# Minibinder design against an AbiEii/AbiGii family nucleotidyl transferase

The target was an Actinomycetes nucleotidyl transferase of the AbiEii/AbiGii toxin family, possibly a single domain of it: MSMVNGSTHYASANAFRRALEDRLKSEAKARGRALGELRREFLFQRFLALIFFAPDGKWVLKGGASLLMRLAEARFSKDLDLLHLGELSAGEAIAELRDLTAPREGDHLTFVIEDGVSYSRTNPVVEIRVNAYIGAKYDSFPIDLARELHLLAAPERVRPKPVVDVPGLAELPEVVLYPLTDQVADKVCAMYELHGDLQNPSSRYRDLVDLALIISTCEFDAVPVSRALHSESSRRRMQLPAEMVSPGPQWSAGYSATARKTKIAKTLHTIDAALEHVGICLNPLLNGSRERGRWRPGPGWSD

The starting design was a 78-residue minibinder: GRRRRRREIDEILVMIYFSFINFLESFAEFIEELEDFIEGDGVPDDDDIEDLIDSYETVVDSYQELIQLFIKLYELIR

A model of the two together, with the target as the first chain:
């Protein structure tokens, strides 16, 4: 199987591009979504297919794109966040990624990772840029590449639903996702982390939107979430509140503006409603009154 | 030959069409992002500012691609 991003149904890259654009345009109209967002999501799926086609790799998708692969209602993400579980230098990880994603014979859609110096020396995350081509250049997107993170829960495998079906393209493989419970802890900690010499509140409004969605739609066990919350807050040298509260006065306006741009329920567009909603799930974990059990949307916690 | 040169010209014209559409769409996206930034009720964060800058850079990149395709066309026709 040498061809991943090409189709013998189309004689040329231009024929493929026309077919793709027609389908993306129709899907954008049908879903009321921005064409550029669907284009980017399609490109992410086909780029990730090159990485995850081979089984037993050490790559994990994290961040907003991983949540979007789990949940169709998740907000759009402009970039990819990739984690390599192995003990590779930045250069070795980039070289492996470049080898995995190199253009293949017969592909109409190809990707090239730009050469360049990382500006993330003080951050364990390396930033790289990918150019996508269908004949001419089609789009460009950033990747944040992490190497020094350890998973607390087992990674999860999800087969993404194609953004659009283009005849003859290889089926999308399972993508290995950053554990949902680790992701919950990251978002809670990001919400409450203080910044700068003045200890300013976070402005990560989108993390509360994501938490509200996760808690409305996903199941998970208490123990992995509690373990992740403890581990991540310790790593960041911070204390979490005993209950979900507003991180600061700007959040009422900032959260509502952010939530209106997303697909979460309109009843969750105020900060008070969102905090109450996520608090039903998270407050027992934060204050320690729940040590075990499983969360299910609707029924809530059960033993 | 002449058949090959004509095919190359036709392919570049199609690429120009797609790239021009891409440029128009990126410009519309930038205008939408700019309007959202100006009319926002909340306090923008660093990500909001980066999103605005990224949308502008996409416009510049797509315009530059369009220019390169016209240069290719000109050299074929000359």
């Amino acid at each position: 199987m040498s061809m991943v991003n090409g189709s013998t149904h189309y004689a040329s890259a231009n024929a493929f591009r026309r077919a793709l654009e027609d389908r993306l345009k129709s899907e954008a109209k049908a879903r009321g979504r921005a064409l550029g967002e669907l284009r980017r999501e399609f490109l992410f799926q086909r780029f990730l297919a090159l990485i995850f086609f081979a089984p037993d790799g050490k790559w994990v998708l994290k961040g907003g794109a991983s949540l979007l692969m789990r949940l169709a209602e998740a907000r759009f993400s402009k970039d990819l966040d990739l984690l390599h579980l192995g003990e590779l230098s930045a250069g070795e990880a980039i070289a492996e990624l470049r080898d995995l994603t190199a253009p293949r014979e017969g592909d109409h859609l190809t990707f090239v990772i730009e050469d360049g110096v990382s500006y993330s020396r003080t951050n364990p995350v390396v930033e790289i840029r990918v150019n996508a081509y269908i004949g001419a250049k089609y789009d460009s997107f950033p990747i944040d590449l992490a190497r020094e993170l350890h998973l607390l829960a087992a990674p999860e495998r999800v087969r993404p639903k194609p953004v659009v079906d283009v005849p003859g393209l290889a089926e999308l493989p399972e993508v290995v996702l950053y554990p949902l419970t680790d992701q919950v802890a990251d978002k809670v900690c990001a919400m409450y982390e203080l910044h700068g010499d003045l200890q300013n509140p976070s402005s990560r409004y989108r993390d509360l939107v994501d938490l509200a969605l996760i808690i409305s739609t996903c199941e998970f066990d208490a123990v992995p979430v509690s373990r992740a919350l403890h581990s991540e807050s310790s790593r960041r040298r911070m204390q979490l509140p005993a209950e979900m509260v507003s991180p600061g006065p700007q959040w009422s306006a900032g959260y509502s503006a952010t939530a209106r741009k997303t697909k979460i329920a309109k009843t969750l567009h105020t900060i008070d409603a969102a905090l109450e909603h996520v608090g039903i799930c998270l407050n027992p974990l934060l204050n320690g009154s729940r040590e075990r059990g499983r969360w299910r949307p609707g029924p809530g916690w059960s033993d | 030959g002449r058949r090959r040169r004509r095919r190359e010209i036709d392919e570049i014209l199609v690429m120009i069409y797609f790239s021009f559409i891409n440029f128009l769409e990126s410009f519309a996206e930038f205008i939408e992002e700019l309007e959202d930034f100006i009319e926002g009720d909340g306090v923008p964060d660093d990500d909001d500012i980066e999103d605005l800058i990224d949308s502008y850079e996409t416009v510049v990149d797509s315009y530059q691609e369009l220019i390169q395709l016209f240069i290719k066309l000109y050299e074929l026709i000359r």

The site was rich in positive charge. It included the target's helical residues Asn14, Arg17, Arg18, Glu21 and Arg39, the loop residue Lys78, Arg129 on a strand, the stretch from Gly135 to Pro142, and the segment from Ser203 to Asp207. The binder faced it with two helices and their connecting loop.

All structures and binding effects described here were computed, and none was measured. Each candidate was compared with the parent sequence, meaning the best design up to that point.

## 1. Phe18Glu + Asp47Ser

Predicted binding was greatly reduced. In the parent sequence, Phe18 in the binder's first helix lay against the target's Arg17 and Arg18, while Asp47 in the second helix formed a salt bridge with the target's Arg206. The candidate gave up both an aromatic surface and a charge pair, and it had no reliable docked structure to show which mattered more.

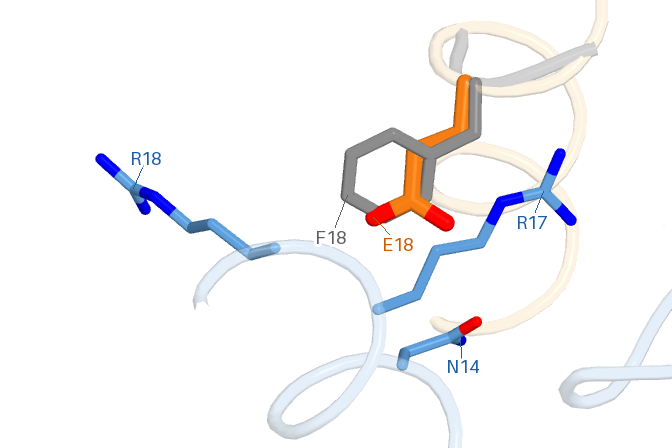
Phe18Glu overlaid on the earlier design's pose near target Asn14, Arg17 and Arg18, with the old side chain gray, the new one orange and target residues blue. Here and below, any dashes link polar atoms that lie close in one sampled model; the description keeps to bonds found in a majority of the models.

## 2. Asp47Glu + Asp54Glu

This pair was predicted to strengthen binding. Glu47 kept the salt bridge to the target's Arg206 and added one to Arg204. Asp54 had lacked a stable partner, whereas Glu54 reached the target's Arg129. Elsewhere, binder Asp61 paired with target Lys137, and the backbone of binder Asp51 hydrogen-bonded to target Lys78.

Glutamate is a methylene longer than aspartate, so extra reach probably helped, although the two mutations were not separated. Both entered the parent sequence.

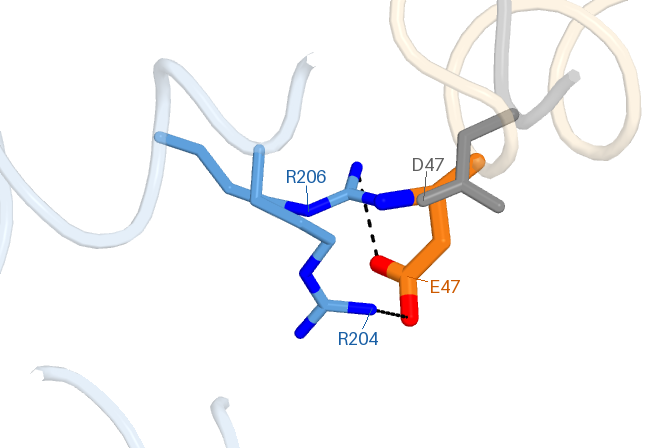
Asp47Glu beside target Arg204 and Arg206.

## 3. Ser19Lys + Pro44Lys

Predicted affinity fell sharply. Binder Ser19 had only grazed the target's Arg17 and Ala136, and Pro44, in the loop, had only grazed Ser203 and Tyr205. No dependable binding mode emerged. Long, positive side chains may have been crowded or repelled at this basic surface, and losing proline may have loosened the loop.

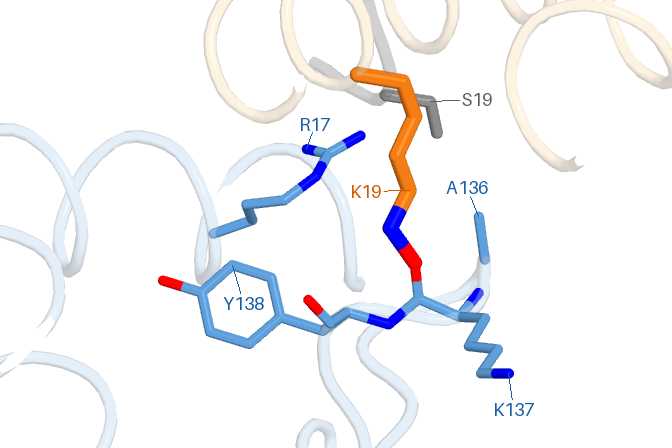
Ser19Lys near target Arg17, Ala136, Lys137 and Tyr138.

## 4. Phe18Glu

On its own, this mutation was predicted to weaken binding severely, and the binder could not be placed with confidence. Glutamate might seem a natural partner for the target's Arg17 and Arg18, but arginine also offers a flat guanidinium group and an aliphatic stem for a ring to lie on. That packing was apparently worth more here than an opposite charge, and its loss could also account for candidate 1.

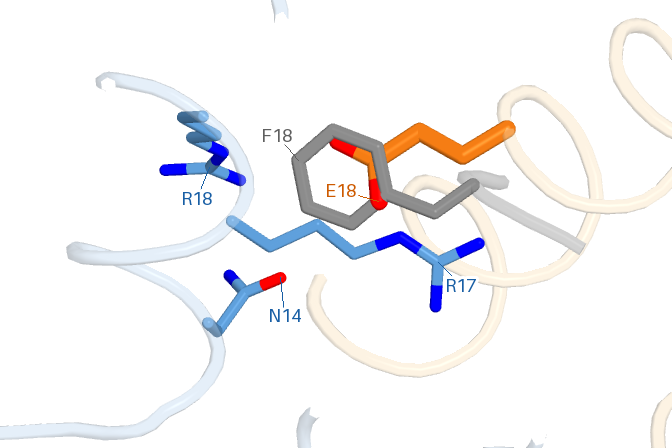
Phe18Glu beside target Asn14, Arg17 and Arg18.

## 5. Glu33Asp + Glu65Asp

Shortening these two acids was predicted to destabilize the complex greatly. Binder Glu33 had formed a salt bridge with the target's Lys78. Binder Glu65 had rested on the target's Ala136 and Lys137 and hydrogen-bonded to the Lys137 backbone. The candidate's placement was uncertain, so lost reach at either position was only a possible explanation.

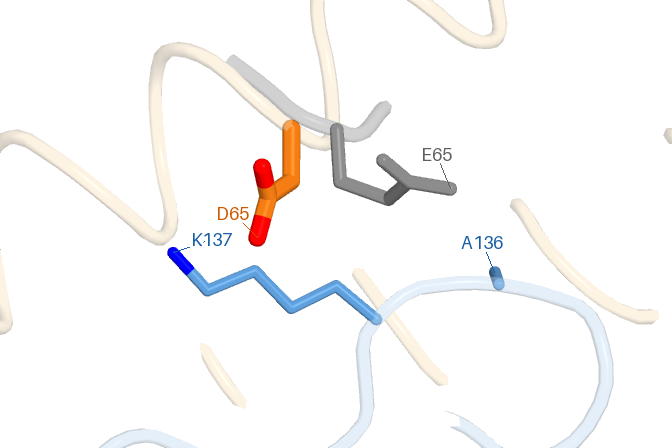
Glu65Asp beside target Ala136 and Lys137.

## 6. Glu33Arg + Leu69His

Predicted binding was much weaker, and no trustworthy arrangement of the two chains emerged. Arg33 put a positive charge where the binder had paired with the target's Lys78. His69 replaced a leucine that had covered the target's Ala136 with a more polar ring. Either change could have been responsible.

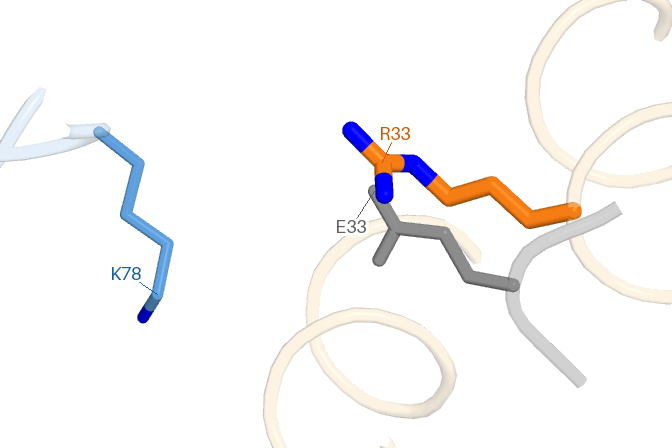
Glu33Arg beside target Lys78.

## 7. Glu54Leu + Glu65Gln

Predicted binding was reduced. Leu54 made nonpolar contact with the target's Lys78 and Pro142 but gave up the salt bridge to Arg129. Gln65 still lay on the target's Ala136 and Lys137, without the backbone hydrogen bond. The bonds from binder Asn22 to target Tyr138 and from the binder's Asp51 backbone to Lys78 also disappeared. Binder Asp61 picked up target Arg129 and Ser140, but this apparently did not compensate.

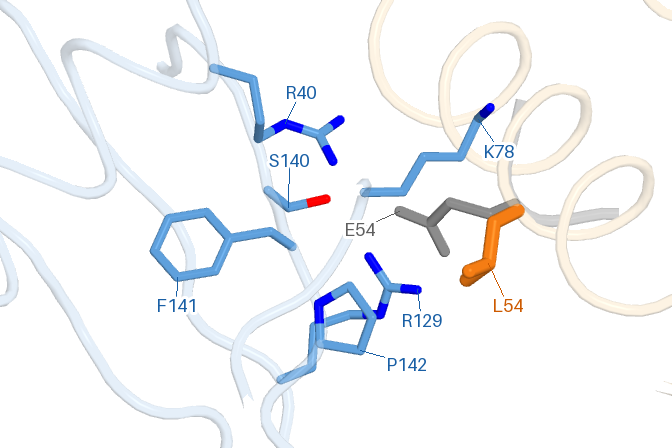
Glu54Leu among target Arg40, Lys78, Arg129, Ser140, Phe141 and Pro142.

## 8. Phe18Tyr + Asp36Tyr

These mutations brought a large fall in predicted affinity and left the binding mode unresolved. Tyr18 kept a ring for the target's Arg17 and Arg18 but added a hydroxyl, which may have fitted poorly. Tyr36 replaced an acid that had only brushed the target's Lys261. Because they came together, the result did not establish that tyrosine was unsuitable at position 18.

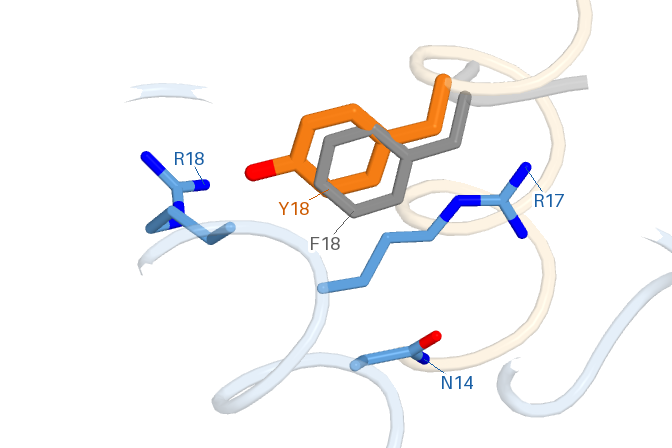
Phe18Tyr beside target Asn14, Arg17 and Arg18.

## 9. Glu11Gln

This mutation was predicted to weaken binding. Binder Glu11 had hydrogen-bonded to the target's Asn14 through its backbone, and Gln11 also bonded to Asn14, so the contacts did not explain the decline. Losing a negative charge near a basic surface may have contributed.

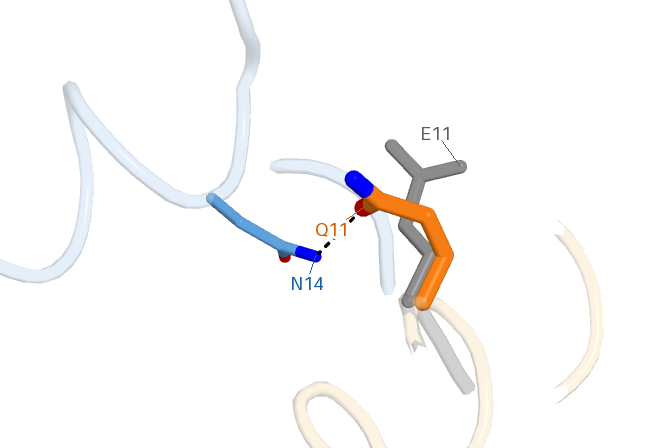
Glu11Gln beside target Asn14.

## 10. Glu54Ser

Predicted affinity fell. Ser54 lost the salt bridge to the target's Arg129 and found no lasting replacement. This single mutation supported the reading of candidates 2 and 7: binder position 54 seemed to need both length and negative charge, since aspartate, leucine and serine all missed that arginine.

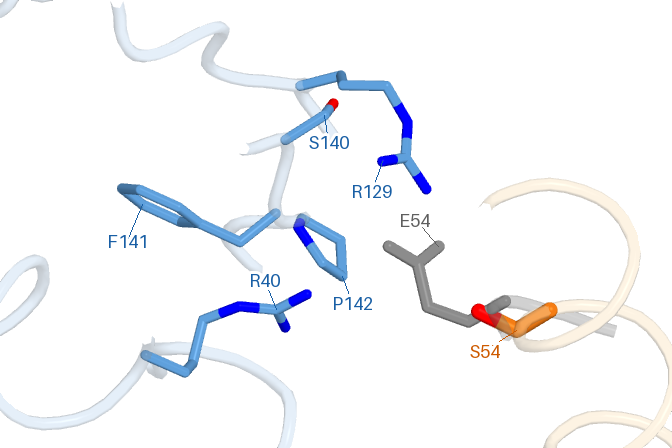
Glu54Ser near target Arg40, Arg129, Ser140, Phe141 and Pro142.

## 11. Glu25Asp

Predicted binding was greatly improved. Glu25, in the binder's first helix, had paired with the target's Arg39 while lying close to the target's negative Glu21. Asp25 kept the salt bridge without that close approach, which probably relieved repulsion.

Farther away, binder Asp46 settled against the target's Ser203 and Arg204 and made a backbone-to-backbone hydrogen bond with Ser203, while the bond from binder Asp51 to target Lys78 was lost. Asp25 was carried forward.

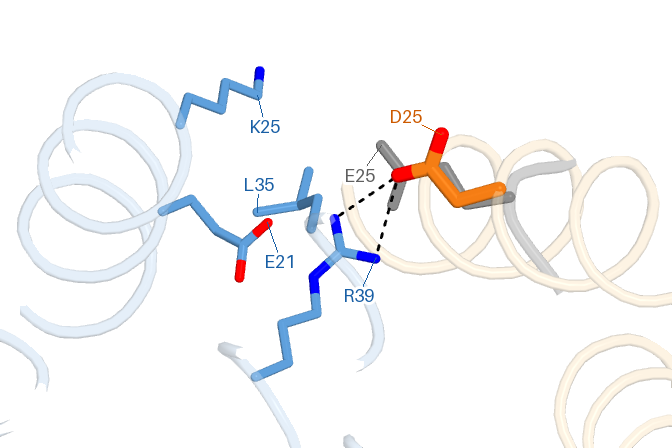
Glu25Asp among target Glu21, Lys25, Leu35 and Arg39.

## 12. Glu33Met + Leu69Ala

The pair was predicted to destabilize the complex severely, and docking was inconclusive. Met33 could not form a salt bridge with the target's Lys78, and Ala69 offered less surface to the target's Ala136. Every replacement of binder Glu33 fared badly, but each came with a mutation at position 65 or 69, so its own contribution remained uncertain.

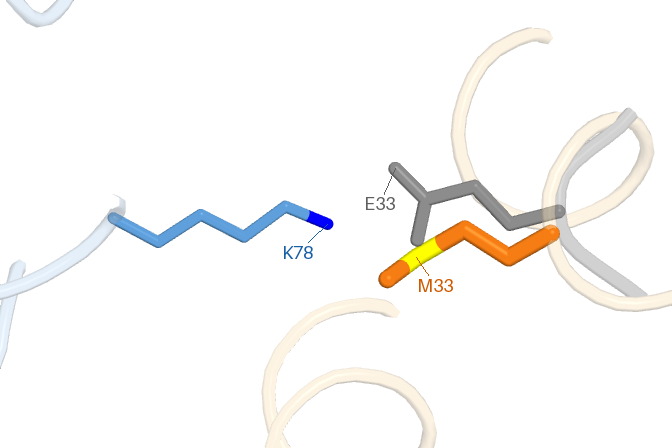
Glu33Met beside target Lys78.

## 13. Asp45Ser + Glu57Tyr

Predicted binding was stronger. In the binder's loop, Asp45 had formed a salt bridge with the target's Arg206 and hydrogen bonds to the backbone of Tyr205 and Arg206. Ser45 instead sat against Ser203 and Tyr205. In the second helix, Tyr57 traded a salt bridge with the target's Arg129 for packing against it.

Binder Glu29 switched from target Lys78 to the backbone of Gly36. Binder Glu47 lay against target Arg204, though near the like-charged Asp207, and binder Asp46 lost its packing and backbone-to-backbone bond with Ser203. With other acids nearby, the charges removed may have been dispensable, but neither mutation could be credited alone. Both joined the parent sequence.

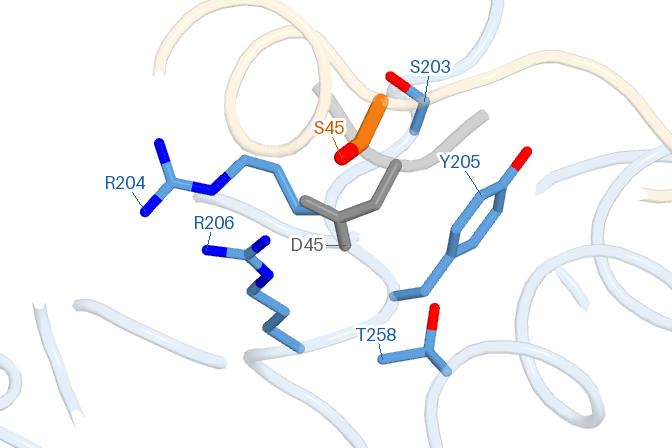
Asp45Ser near target Ser203, Arg204, Tyr205, Arg206 and Thr258.

## 14. Phe18Met + Ser45Leu

Predicted binding was far weaker. Met18 still touched the target's Arg17 and Arg18 and also met Asn14, while Leu45 kept Tyr205 but lost Ser203. Binder Asp25 now approached target Glu21, the hydrogen bonds from binder Glu29 to Gly36 and from Val43 to Tyr205 vanished, and Glu47 no longer lay against Arg204.

New salt bridges from binder Glu47 to target Arg206 and from Asp48 to Lys261 did not offset this. Losing the flat ring or enlarging the loop residue may have shifted the binder.

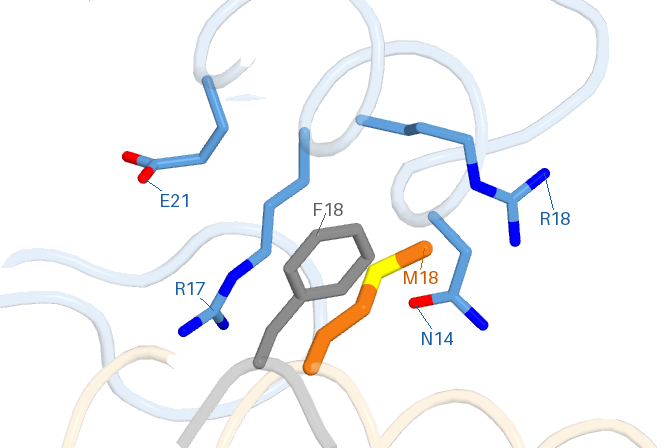
Phe18Met beside target Asn14, Arg17, Arg18 and Glu21.

## 15. Val14Thr + Asn22Leu

Predicted binding was essentially unchanged. Binder Thr14 rested on the target's Asn14, as the similarly shaped valine had. Leu22 replaced hydrogen bonds to the target's Arg39 and the Tyr138 backbone with packing against the same residues, perhaps an even trade. The parent sequence was retained.

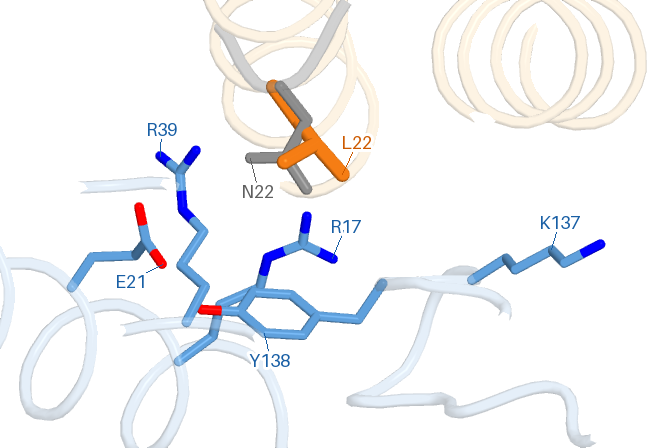
Asn22Leu among target Arg17, Glu21, Arg39, Lys137 and Tyr138.

## 16. Met15Gln + Gly40Met

Predicted affinity stayed about level. Binder Gln15 kept contact with the target's Ala136 but not Gly135, and binder Glu65 also slipped off Ala136. Met40 gave the loop a new contact with the target's Ala257. These changes may have been minor or may have cancelled out, and neither mutation was kept.

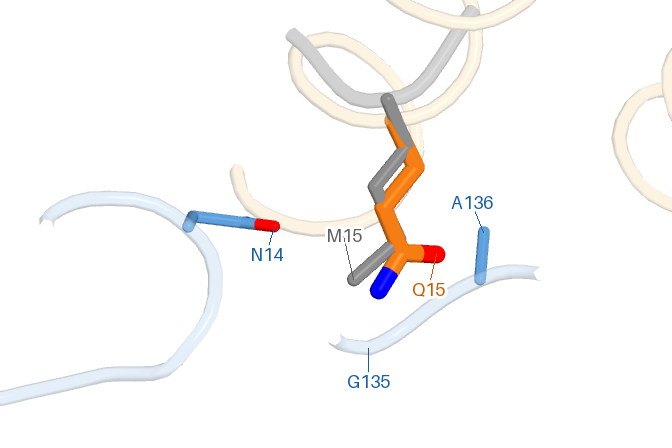
Met15Gln near target Asn14, Gly135 and Ala136.

## Final design

Candidate 13 was the best overall, with a confidently modelled interface and much stronger predicted binding than the start. It carried Glu25Asp + Asp45Ser + Asp47Glu + Asp54Glu + Glu57Tyr.

Final sequence: GRRRRRREIDEILVMIYFSFINFLDSFAEFIEELEDFIEGDGVPSDEDIEDLIESYYTVVDSYQELIQLFIKLYELIR

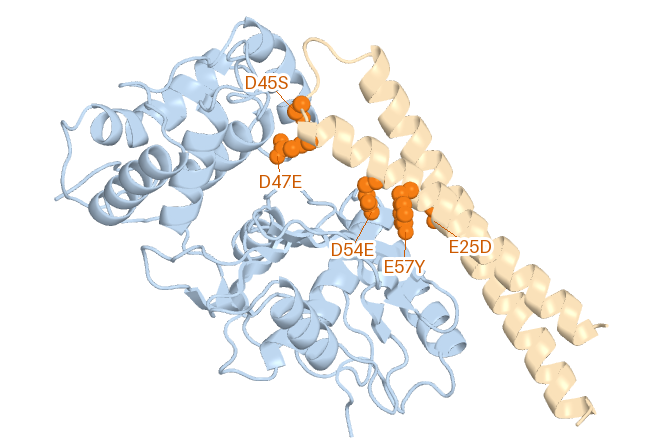
The final complex, with the target pale blue, the binder pale orange and side chains that differ from the start as orange spheres.

## What the target wants from a binder

The predictions favored acids of the right length. The clearest cases were a short Asp25, which met the target's Arg39 while avoiding Glu21, and a long Glu54, which reached Arg129 and, in the final model, Arg40. Binder Glu47, Asp48 and Asp51 covered target Arg204 and Arg206, Glu33 paired with Lys78, and Asp61 and Glu65 held Lys137.

Packing also mattered. The models favored Phe18 against the target's Arg17 and Arg18 and, as a pair, a small Ser45 beside Tyr205 with an aromatic Tyr57 on Arg129. Binder Leu69 on target Ala136 appeared worth keeping, although it was never changed alone. Binder positions 14, 15, 22 and 40 tolerated the paired changes tried.

The predictions argued against glutamate at binder position 18 and against removing the charge at 11 or 54. With less certainty about the individual cause, they also disfavored adding lysine or arginine toward this basic surface and shortening Glu33 and Glu65.